# A nanobody against ribosomal protein S8

The target is 30S ribosomal protein S8 from a Saprospiraceae bacterium, possibly just one domain of it. The binder is a 120-residue nanobody.

Target sequence: MVKEKTKELYDKALKWIYRKKFYGVKAKIEPFEAPKTFQRKQDDSTIAPDITALRNERKSFFDIVLKKEARRRLAGKWRLMQELASRSGGKLYLFTPKGHHAFAERVVEKYGLEANIIRLF

Starting binder: EVQLVESGGGLVQAGGSLRLSCAASGFELPIEYAYWYRQAPGKEREWVAAITGGGRTNYADSVKGRFTISRDNSKNTVYLQMNSLKPEDTAVYYCNVLEILPDLPYGDYWGQGTQVTVSS

This is the structural model for those sequences.
């Protein structure tokens, strides 16, 4: 069974983001401006964060976590987002819907990521 | 052409030391984001150490206090100093560099690995 990043999940994530006093929000959902995409030099594939936002002039990066077989691909995406956040003085945040938290923790630990994992339930 | 070449692996007795090098060429910018991973036979690749923006370092719990990551930008080289080696450190060690360019492109490069074998 495949699950999608629904409007409900984005609404929960955005509610948390605004409550934490972030501004300048970009998101992969209407009516927001979509975040920048990043192109991989080696194969021209692209990735984009689900959400970006500013706090204290520092840009943070956010992804909504769904279980996926391609853990290596997610780790690559999150590592890039982590380093982009660090470069901007911000942080990487991973929003976990019910049933997805342990998966996110496992990937973060296995790949040595620095991420703030936030439950959305 | 971007290349990463690891060296310095070998056979060493438990308690011994090795220094791994990762020589980089073909990059547009000095190395800023570099990582060491390792993979033992039949196991998943695991993270070992990172050196990132501002020279900040971080280590997996299993190697803290024994391993040190460093870089020398004049030689475009990343190092992993491994002390107090244990048989469980036996693995192929991989260098990984993340290149983030100002516009939008990024590169995620891996070396071919160097074997480290720690005998009891």
């Amino acid at each position: 069974m495949v699950k999608e990043k629904t409007k409900e999940l984005y609404d929960k994530a955005l509610k948390w983001i605004y409550r934490k006093k972030f501004y300048g929000v970009k998101a992969k959902i209407e009516p927001f401006e979509a975040p920048k995409t990043f192109q991989r030099k080696q194969d021209d594939s692209t990735i984009a964060p689900d959400i970006t936002a500013l706090r204290n002039e520092r840009k943070s990066f956010f992804d909504i976590v769904l279980k996926k077989e391609a853990r290596r691909r997610l780790a690559g995406k999150w590592r890039l987002m982590q380093e982009l956040a660090s470069r901007s003085g911000g942080k990487l945040y991973l929003f976990t819907p019910k049933g997805h938290h342990a998966f996110a923790e496992r990937v973060v630990e296995k790949y040595g990521l620095e991420a703030n994992i936030i439950r959305l339930f | 052409e971007v290349q990463l070449v690891e060296s310095g692996g070998g056979l060493v007795q438990a308690g011994g030391s090795l220094r791994l090098s990762c020589a980089a060429s073909g990059f547009e910018l000095p190395i800023e984001y570099a990582y060491w991973y390792r993979q033992a036979p039949g196991k998943e690749r695991e993270w070992v150490a990172a050196i990132t923006g501002g020279g900040r370092t971080n280590y997996a719990d299993s190697v803290k206090g024994r391993f040190t990551i460093s870089r020398d930008n004049s030689k475009n080289t990343v190092y992993l100093q491994m002390n107090s080696l244990k048989p469980e450190d036996t693995a192929v060690y991989y260098c990984n560099v993340l290149e983030i360019l100002p516009d939008l492109p990024y590169g995620d490069y891996w070396g071919q690995g160097t074997q480290v074998t720690v005998s009891s």

The site on the target spans a strand and loop from Lys36 to Gln42, a helix face from Arg79 to Arg87, and a patch from Glu109 to Glu114. Numbering runs sequentially along each chain and follows no antibody scheme. All structures and outcomes here are model predictions, not experimental results. Each mutant is built from and compared with the baseline, the best binder so far.

## CDR3 along the target strand

The first mutant changes binder tyrosine 109 to glutamine, and its interface is predicted to bind far worse. Tyr109 rests against target Gln42 in the baseline, whereas the mutant cannot be placed reliably on the target. The ring may support that contact or the shape of CDR3.

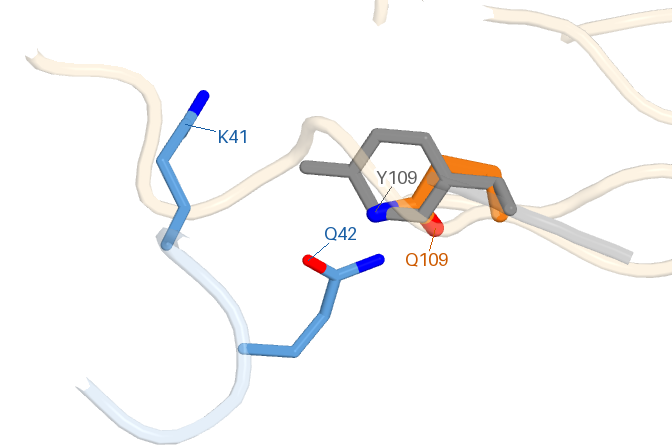
Tyrosine 109 (gray) to glutamine (orange), overlaid on the baseline pose, with target Lys41 and Gln42 in blue. Throughout, dashed lines are the polar contacts of just the one model drawn; the text counts only contacts that most of the models share.

The binder with tyrosine 109 to glutamate is a far weaker predicted hit than the baseline. Again, no dependable pose replaces the packing on target Gln42. Neutral and acidic replacements fare alike, which suggests that losing the ring matters more than charge. Tyr109 stays.

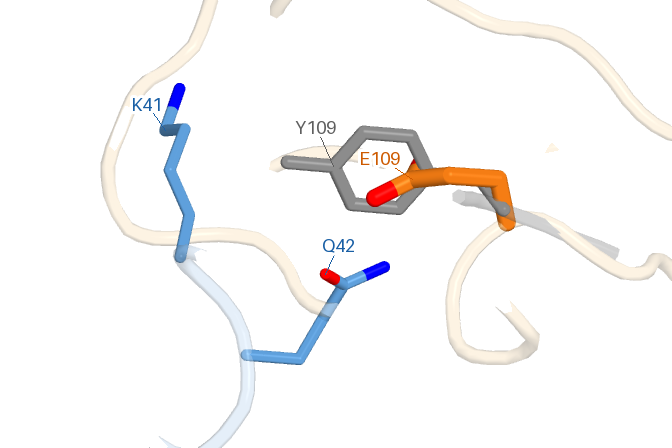
Tyrosine 109 to glutamate, overlaid on the baseline pose beside target Lys41 and Gln42.

The glycine 107 to leucine mutant is modelled to bind the target far worse. Gly107 only grazes target Lys41 and Gln42, and with leucine the binder's placement becomes uncertain. Glycine may permit a backbone shape that leucine disfavors, though the contacts cannot establish this. The edit is dropped.

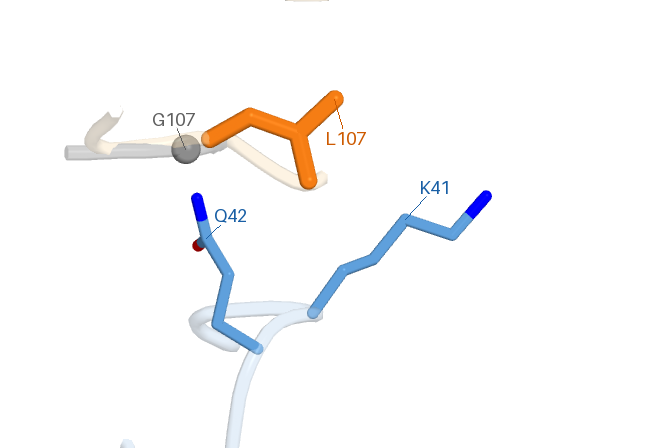
Glycine 107 to leucine, with target Lys41 and Gln42.

Against the target, aspartate 103 to proline makes for an essentially unchanged binder in the prediction. Asp103 has no persistent target contact, and proline merely brushes target Phe38. Neither side chain appears to contribute much, and the baseline stands.

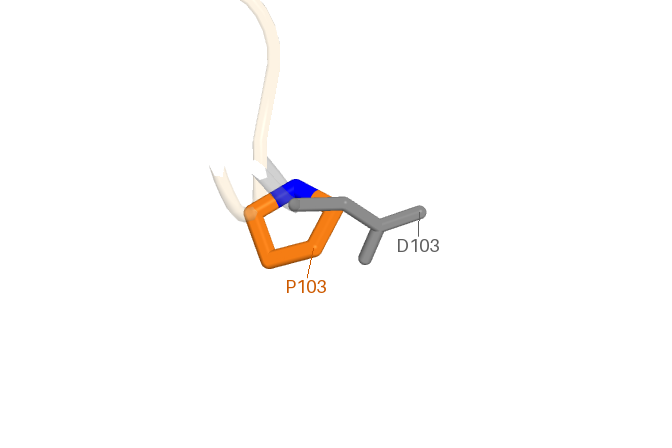
Aspartate 103 to proline, with no target residue near enough to draw.

With leucine 104 to asparagine, predicted binding is far better. Leu104 leans on target Lys36, while Asn104 makes a backbone-to-backbone hydrogen bond with target Gln39. Binder Asp103 also gains a backbone hydrogen bond to target Lys36. Asparagine readily adopts turn conformations, so it may help the loop pair with the target strand. This mutant becomes the baseline.

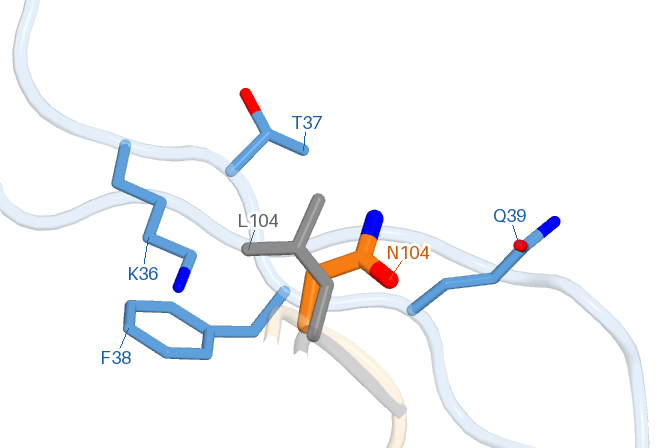
Leucine 104 to asparagine, with target Lys36, Thr37, Phe38 and Gln39.

Leucine 101 to tyrosine gives no appreciable change in computed affinity. Both side chains lie against target Lys41, and tyrosine adds a hydrogen bond to it. A bond to a flexible lysine may gain little over contact with water. The edit is not kept here.

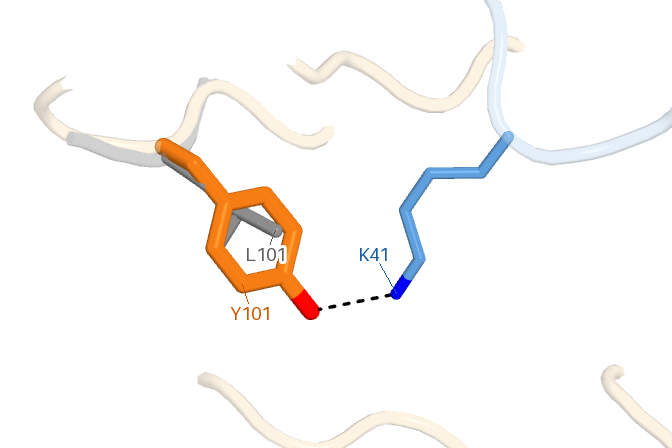
Leucine 101 to tyrosine, with target Lys41.

For the glutamate 99 to serine mutant, the interface is predicted to bind far worse. Glu99 forms a salt bridge with target Lys41, and the mutant has no reliable pose. Short, neutral serine cannot replace that charge pair, which may help position the loop. Glu99 stays.

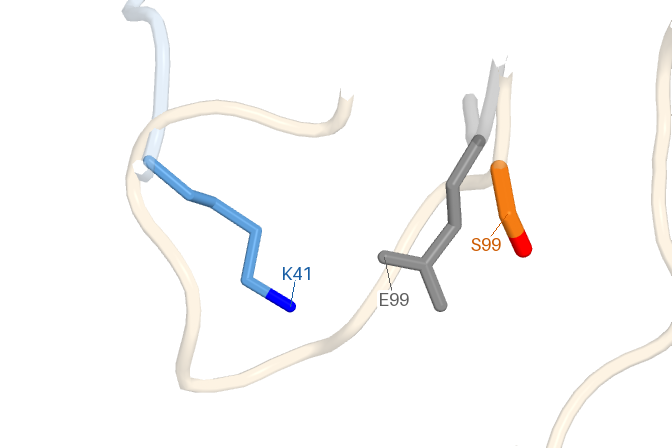
Glutamate 99 to serine, overlaid on the baseline pose beside target Lys41.

## The helix face and the neighboring strand

The binder with asparagine 96 to aspartate is modelled as a far weaker hit than the baseline. Asn96 hydrogen-bonds to target Arg79. An acid might seem a natural partner for arginine, yet the mutant yields no trustworthy placement. Perhaps this spot accommodates a neutral amide more easily than a charge. The edit is dropped.

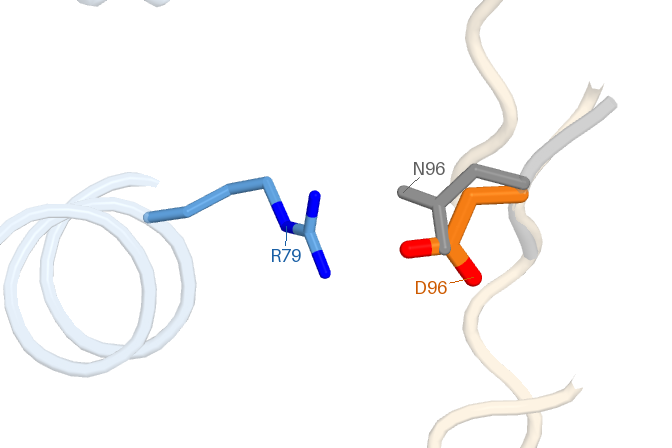
Asparagine 96 to aspartate, overlaid on the baseline pose beside target Arg79.

The mutant combining tyrosine 33 to histidine, tyrosine 35 to methionine and glycine 107 to phenylalanine is predicted to bind worse. His33 still touches target Glu83 but hydrogen-bonds to target Arg79 instead of Arg87. Met35 keeps the packing on target Arg79 and, lacking a hydroxyl, loses the bond to Glu83. Phe107 settles against target Lys41 and Gln42, so a large residue can fit there.

Elsewhere, binder Glu28 and Glu44 lose their salt bridges to target Lys41 and Arg71, binder Tyr37 loses its bond to target Arg79, and binder Glu32 nears the like-charged target Glu83. These polar changes may outweigh the new contacts, but no single edit can be blamed. None is kept.

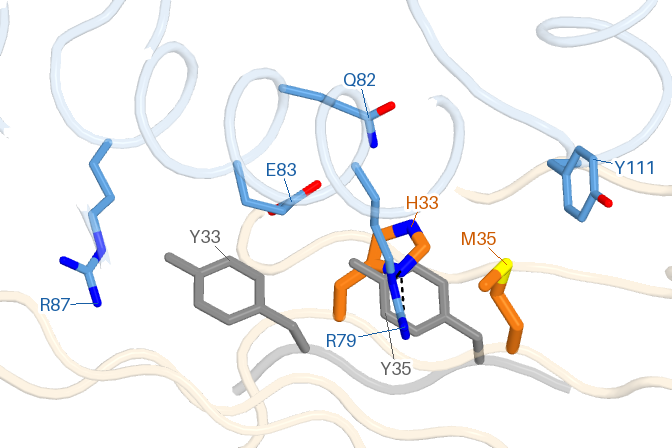
Tyrosine 33 to histidine and tyrosine 35 to methionine, with target Arg79, Gln82, Glu83, Arg87 and Tyr111.

Proline 105 to valine makes for a better predicted binder. Both residues sit against target Lys41, and binder Asp103 loses its backbone bond to target Lys36, so the contacts do not explain the gain. Valine favors extended backbones and may suit a segment paired with a strand. Val105 joins Asn104 in the baseline.

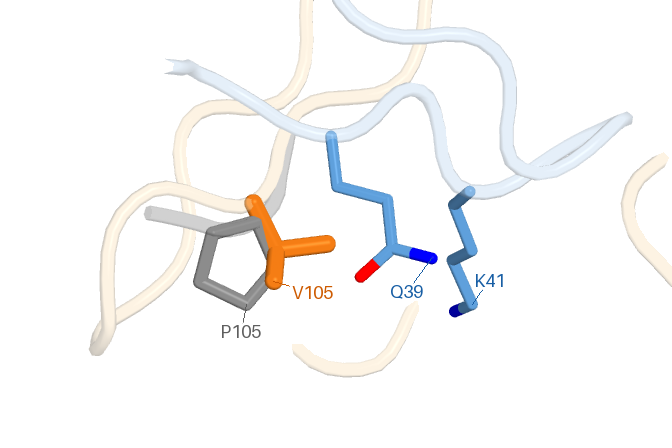
Proline 105 to valine, with target Gln39 and Lys41.

With tyrosine 106 to phenylalanine, modelled binding is essentially unaffected. Either ring nestles among target Phe38, Gln39, Arg40, Ile47 and Leu80, and the backbone pairs with target Gln39 and Lys41 in both cases. The hydroxyl appears dispensable. The baseline does not change.

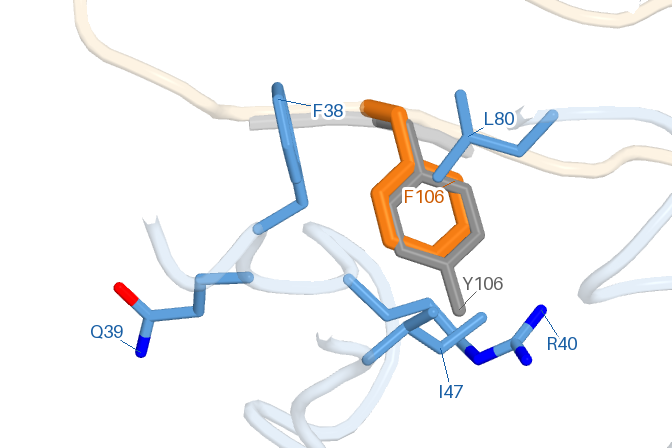
Tyrosine 106 to phenylalanine, with target Phe38, Gln39, Arg40, Ile47 and Leu80.

Leucine 98 to tryptophan brings a loss in computed affinity. Leu98 contacts target Leu80 and Glu83, while the larger indole lies against target Gly76, Arg79 and Leu80. Target Arg79 loses its hydrogen bond with binder Asn96 and its salt bridge with binder Asp108, which pairs with target Arg40 instead. The bulk may disturb this polar network, and new contacts, including binder Glu44 with target Lys110, apparently do not compensate. Leu98 stays.

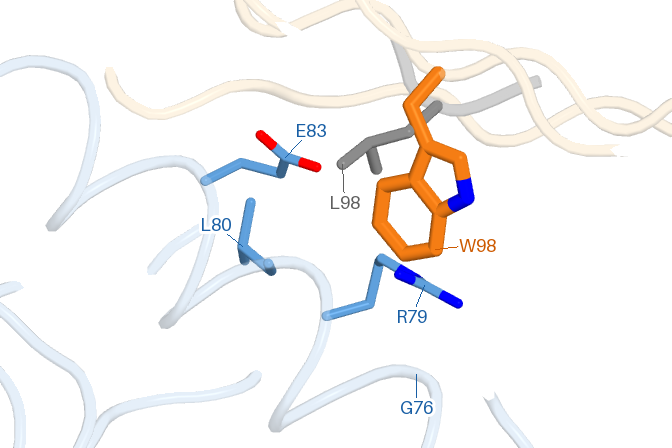
Leucine 98 to tryptophan, with target Gly76, Arg79, Leu80 and Glu83.

For the mutant with tyrosine 35 to glutamine, leucine 98 to isoleucine and aspartate 108 to histidine, the interface is predicted to bind far worse. Gln35 hydrogen-bonds to target Arg79 but gives up the bond to Glu83. Ile98 touches target Arg79 instead of Leu80 and Glu83. His108 keeps the backbone bond to target Gln42 but loses the salt bridge to Arg79.

Binder Trp47 also loses its backbone pairing with target Lys110, and binder Tyr33 its bond to target Arg87. Lost packing and lost charge pairing are both plausible causes, and this mutant cannot separate them. All three edits are dropped.

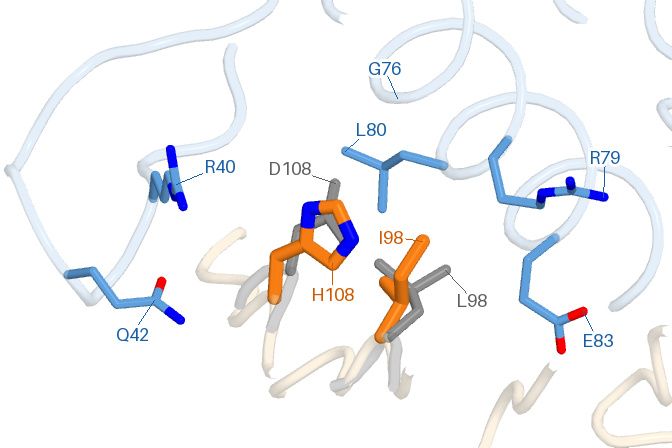
Aspartate 108 to histidine and leucine 98 to isoleucine, with target Arg40, Gln42, Gly76, Arg79, Leu80 and Glu83.

## CDR2 and CDR3 across the site

The binder with threonine 52 to tyrosine is predicted to be a comparable hit to the baseline. Thr52 scarcely reaches target Glu83, whereas Tyr52 lies against target Gln82 and Glu114 and hydrogen-bonds to the backbone of Gly112. Binder Tyr37 and Gly53 gain bonds to target Tyr111 and Glu83, while binder Asn58 loses its bond to target Glu114. The changes may offset each other, and the baseline stands.

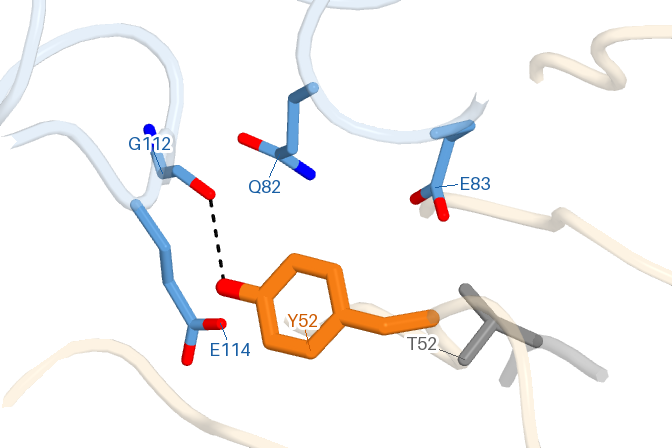
Threonine 52 to tyrosine, with target Gln82, Glu83, Gly112 and Glu114.

The mutant combining threonine 52 to tyrosine, leucine 101 to tyrosine and tyrosine 106 to phenylalanine is modelled to bind the target better. Tyr52 hydrogen-bonds to the backbone of target Gly112 and Leu113 and rests on Gly112 and Glu114. Position 101 only skims target Lys41 before and after, and Phe106 preserves the tyrosine's contacts.

CDR1 shifts its contacts too: binder Leu29 and Pro30 engage target Arg87, and binder Glu32 bonds to target Ser86. Binder Tyr33, Tyr35 and Tyr37 lose their respective hydrogen bonds to target Arg87, Glu83 and Arg79. Each edit is about neutral alone, though position 101 is tested on an earlier baseline, so the gain may depend on their combination. All three enter the baseline.

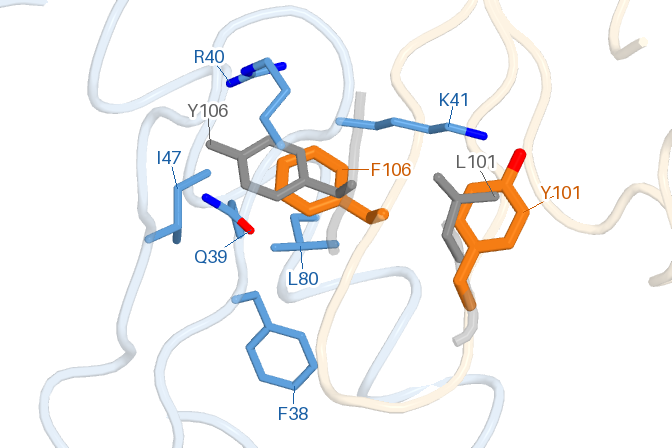
Tyrosine 106 to phenylalanine and leucine 101 to tyrosine, with target Phe38, Gln39, Arg40, Lys41, Ile47 and Leu80.

Together, tyrosine 52 to lysine, phenylalanine 106 to histidine and tyrosine 109 to asparagine make for a far worse predicted binder. Lys52 exchanges bonds to the target backbone for salt bridges with target Glu83 and Glu114. His106 retains the strand pairing but puts a more polar ring beside target Phe38, Ile47 and Leu80. Asn109 hydrogen-bonds to target Gln42, which Tyr109 only brushes in this baseline.

The new contacts of binder Leu29, Pro30 and Glu32 disappear, while binder Tyr35 and Tyr37 regain their earlier bonds. The added polar contacts may be poor substitutes for the larger rings, although no edit is isolated. None is kept.

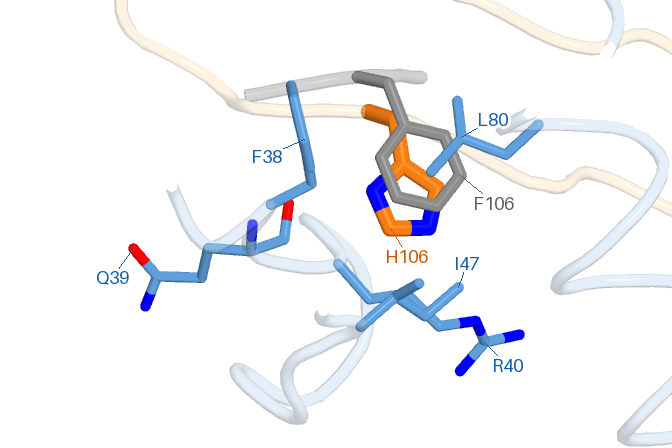
Phenylalanine 106 to histidine, with target Phe38, Gln39, Arg40, Ile47 and Leu80.

## The whole interface

The best design carries threonine 52 to tyrosine, leucine 101 to tyrosine, leucine 104 to asparagine, proline 105 to valine and tyrosine 106 to phenylalanine. It is predicted to bind far better than the starting binder, with a confidently modelled interface.

Final binder: EVQLVESGGGLVQAGGSLRLSCAASGFELPIEYAYWYRQAPGKEREWVAAIYGGGRTNYADSVKGRFTISRDNSKNTVYLQMNSLKPEDTAVYYCNVLEIYPDNVFGDYWGQGTQVTVSS

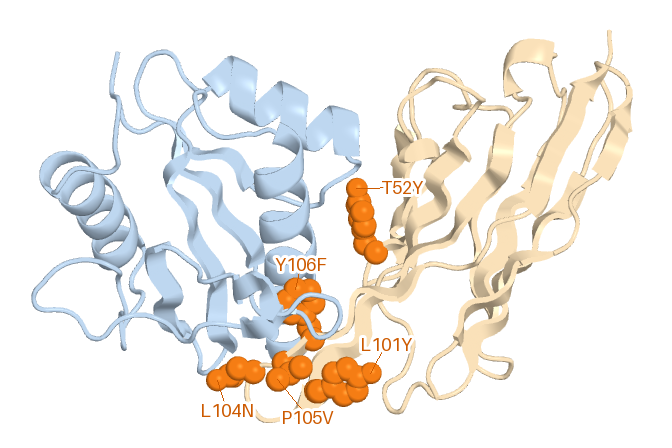
The final complex, with the target pale blue, the binder pale orange and side chains that differ from the start as orange spheres.

The predictions favor a CDR3 that pairs its backbone with target Gln39 and Lys41. On the binder, that means asparagine over leucine at 104, valine over proline at 105, and phenylalanine or tyrosine at 106 to cover target Phe38, Ile47 and Leu80.

Along the helix, the favored design sets aliphatic Leu98 and Ile100 against target Leu80 and Leu84, with CDR1 reaching target Ser86 and Arg87. It keeps binder Tyr33, Tyr35 and acidic Asp108, whose replacements are tested only in combinations. Binder Tyr52 meets the target loop at Gly112 to Glu114, but shows a predicted benefit only alongside Tyr101 and Phe106.

The predictions disfavor removing the binder's acid at 99, introducing one at 96, placing leucine at 107 or tryptophan at 98, and exchanging the ring at 109 for glutamine or glutamate. Extra hydrogen bonds and salt bridges do not reliably improve modelled binding. The clearest predicted gains from single edits lie in the segment that runs along the target strand.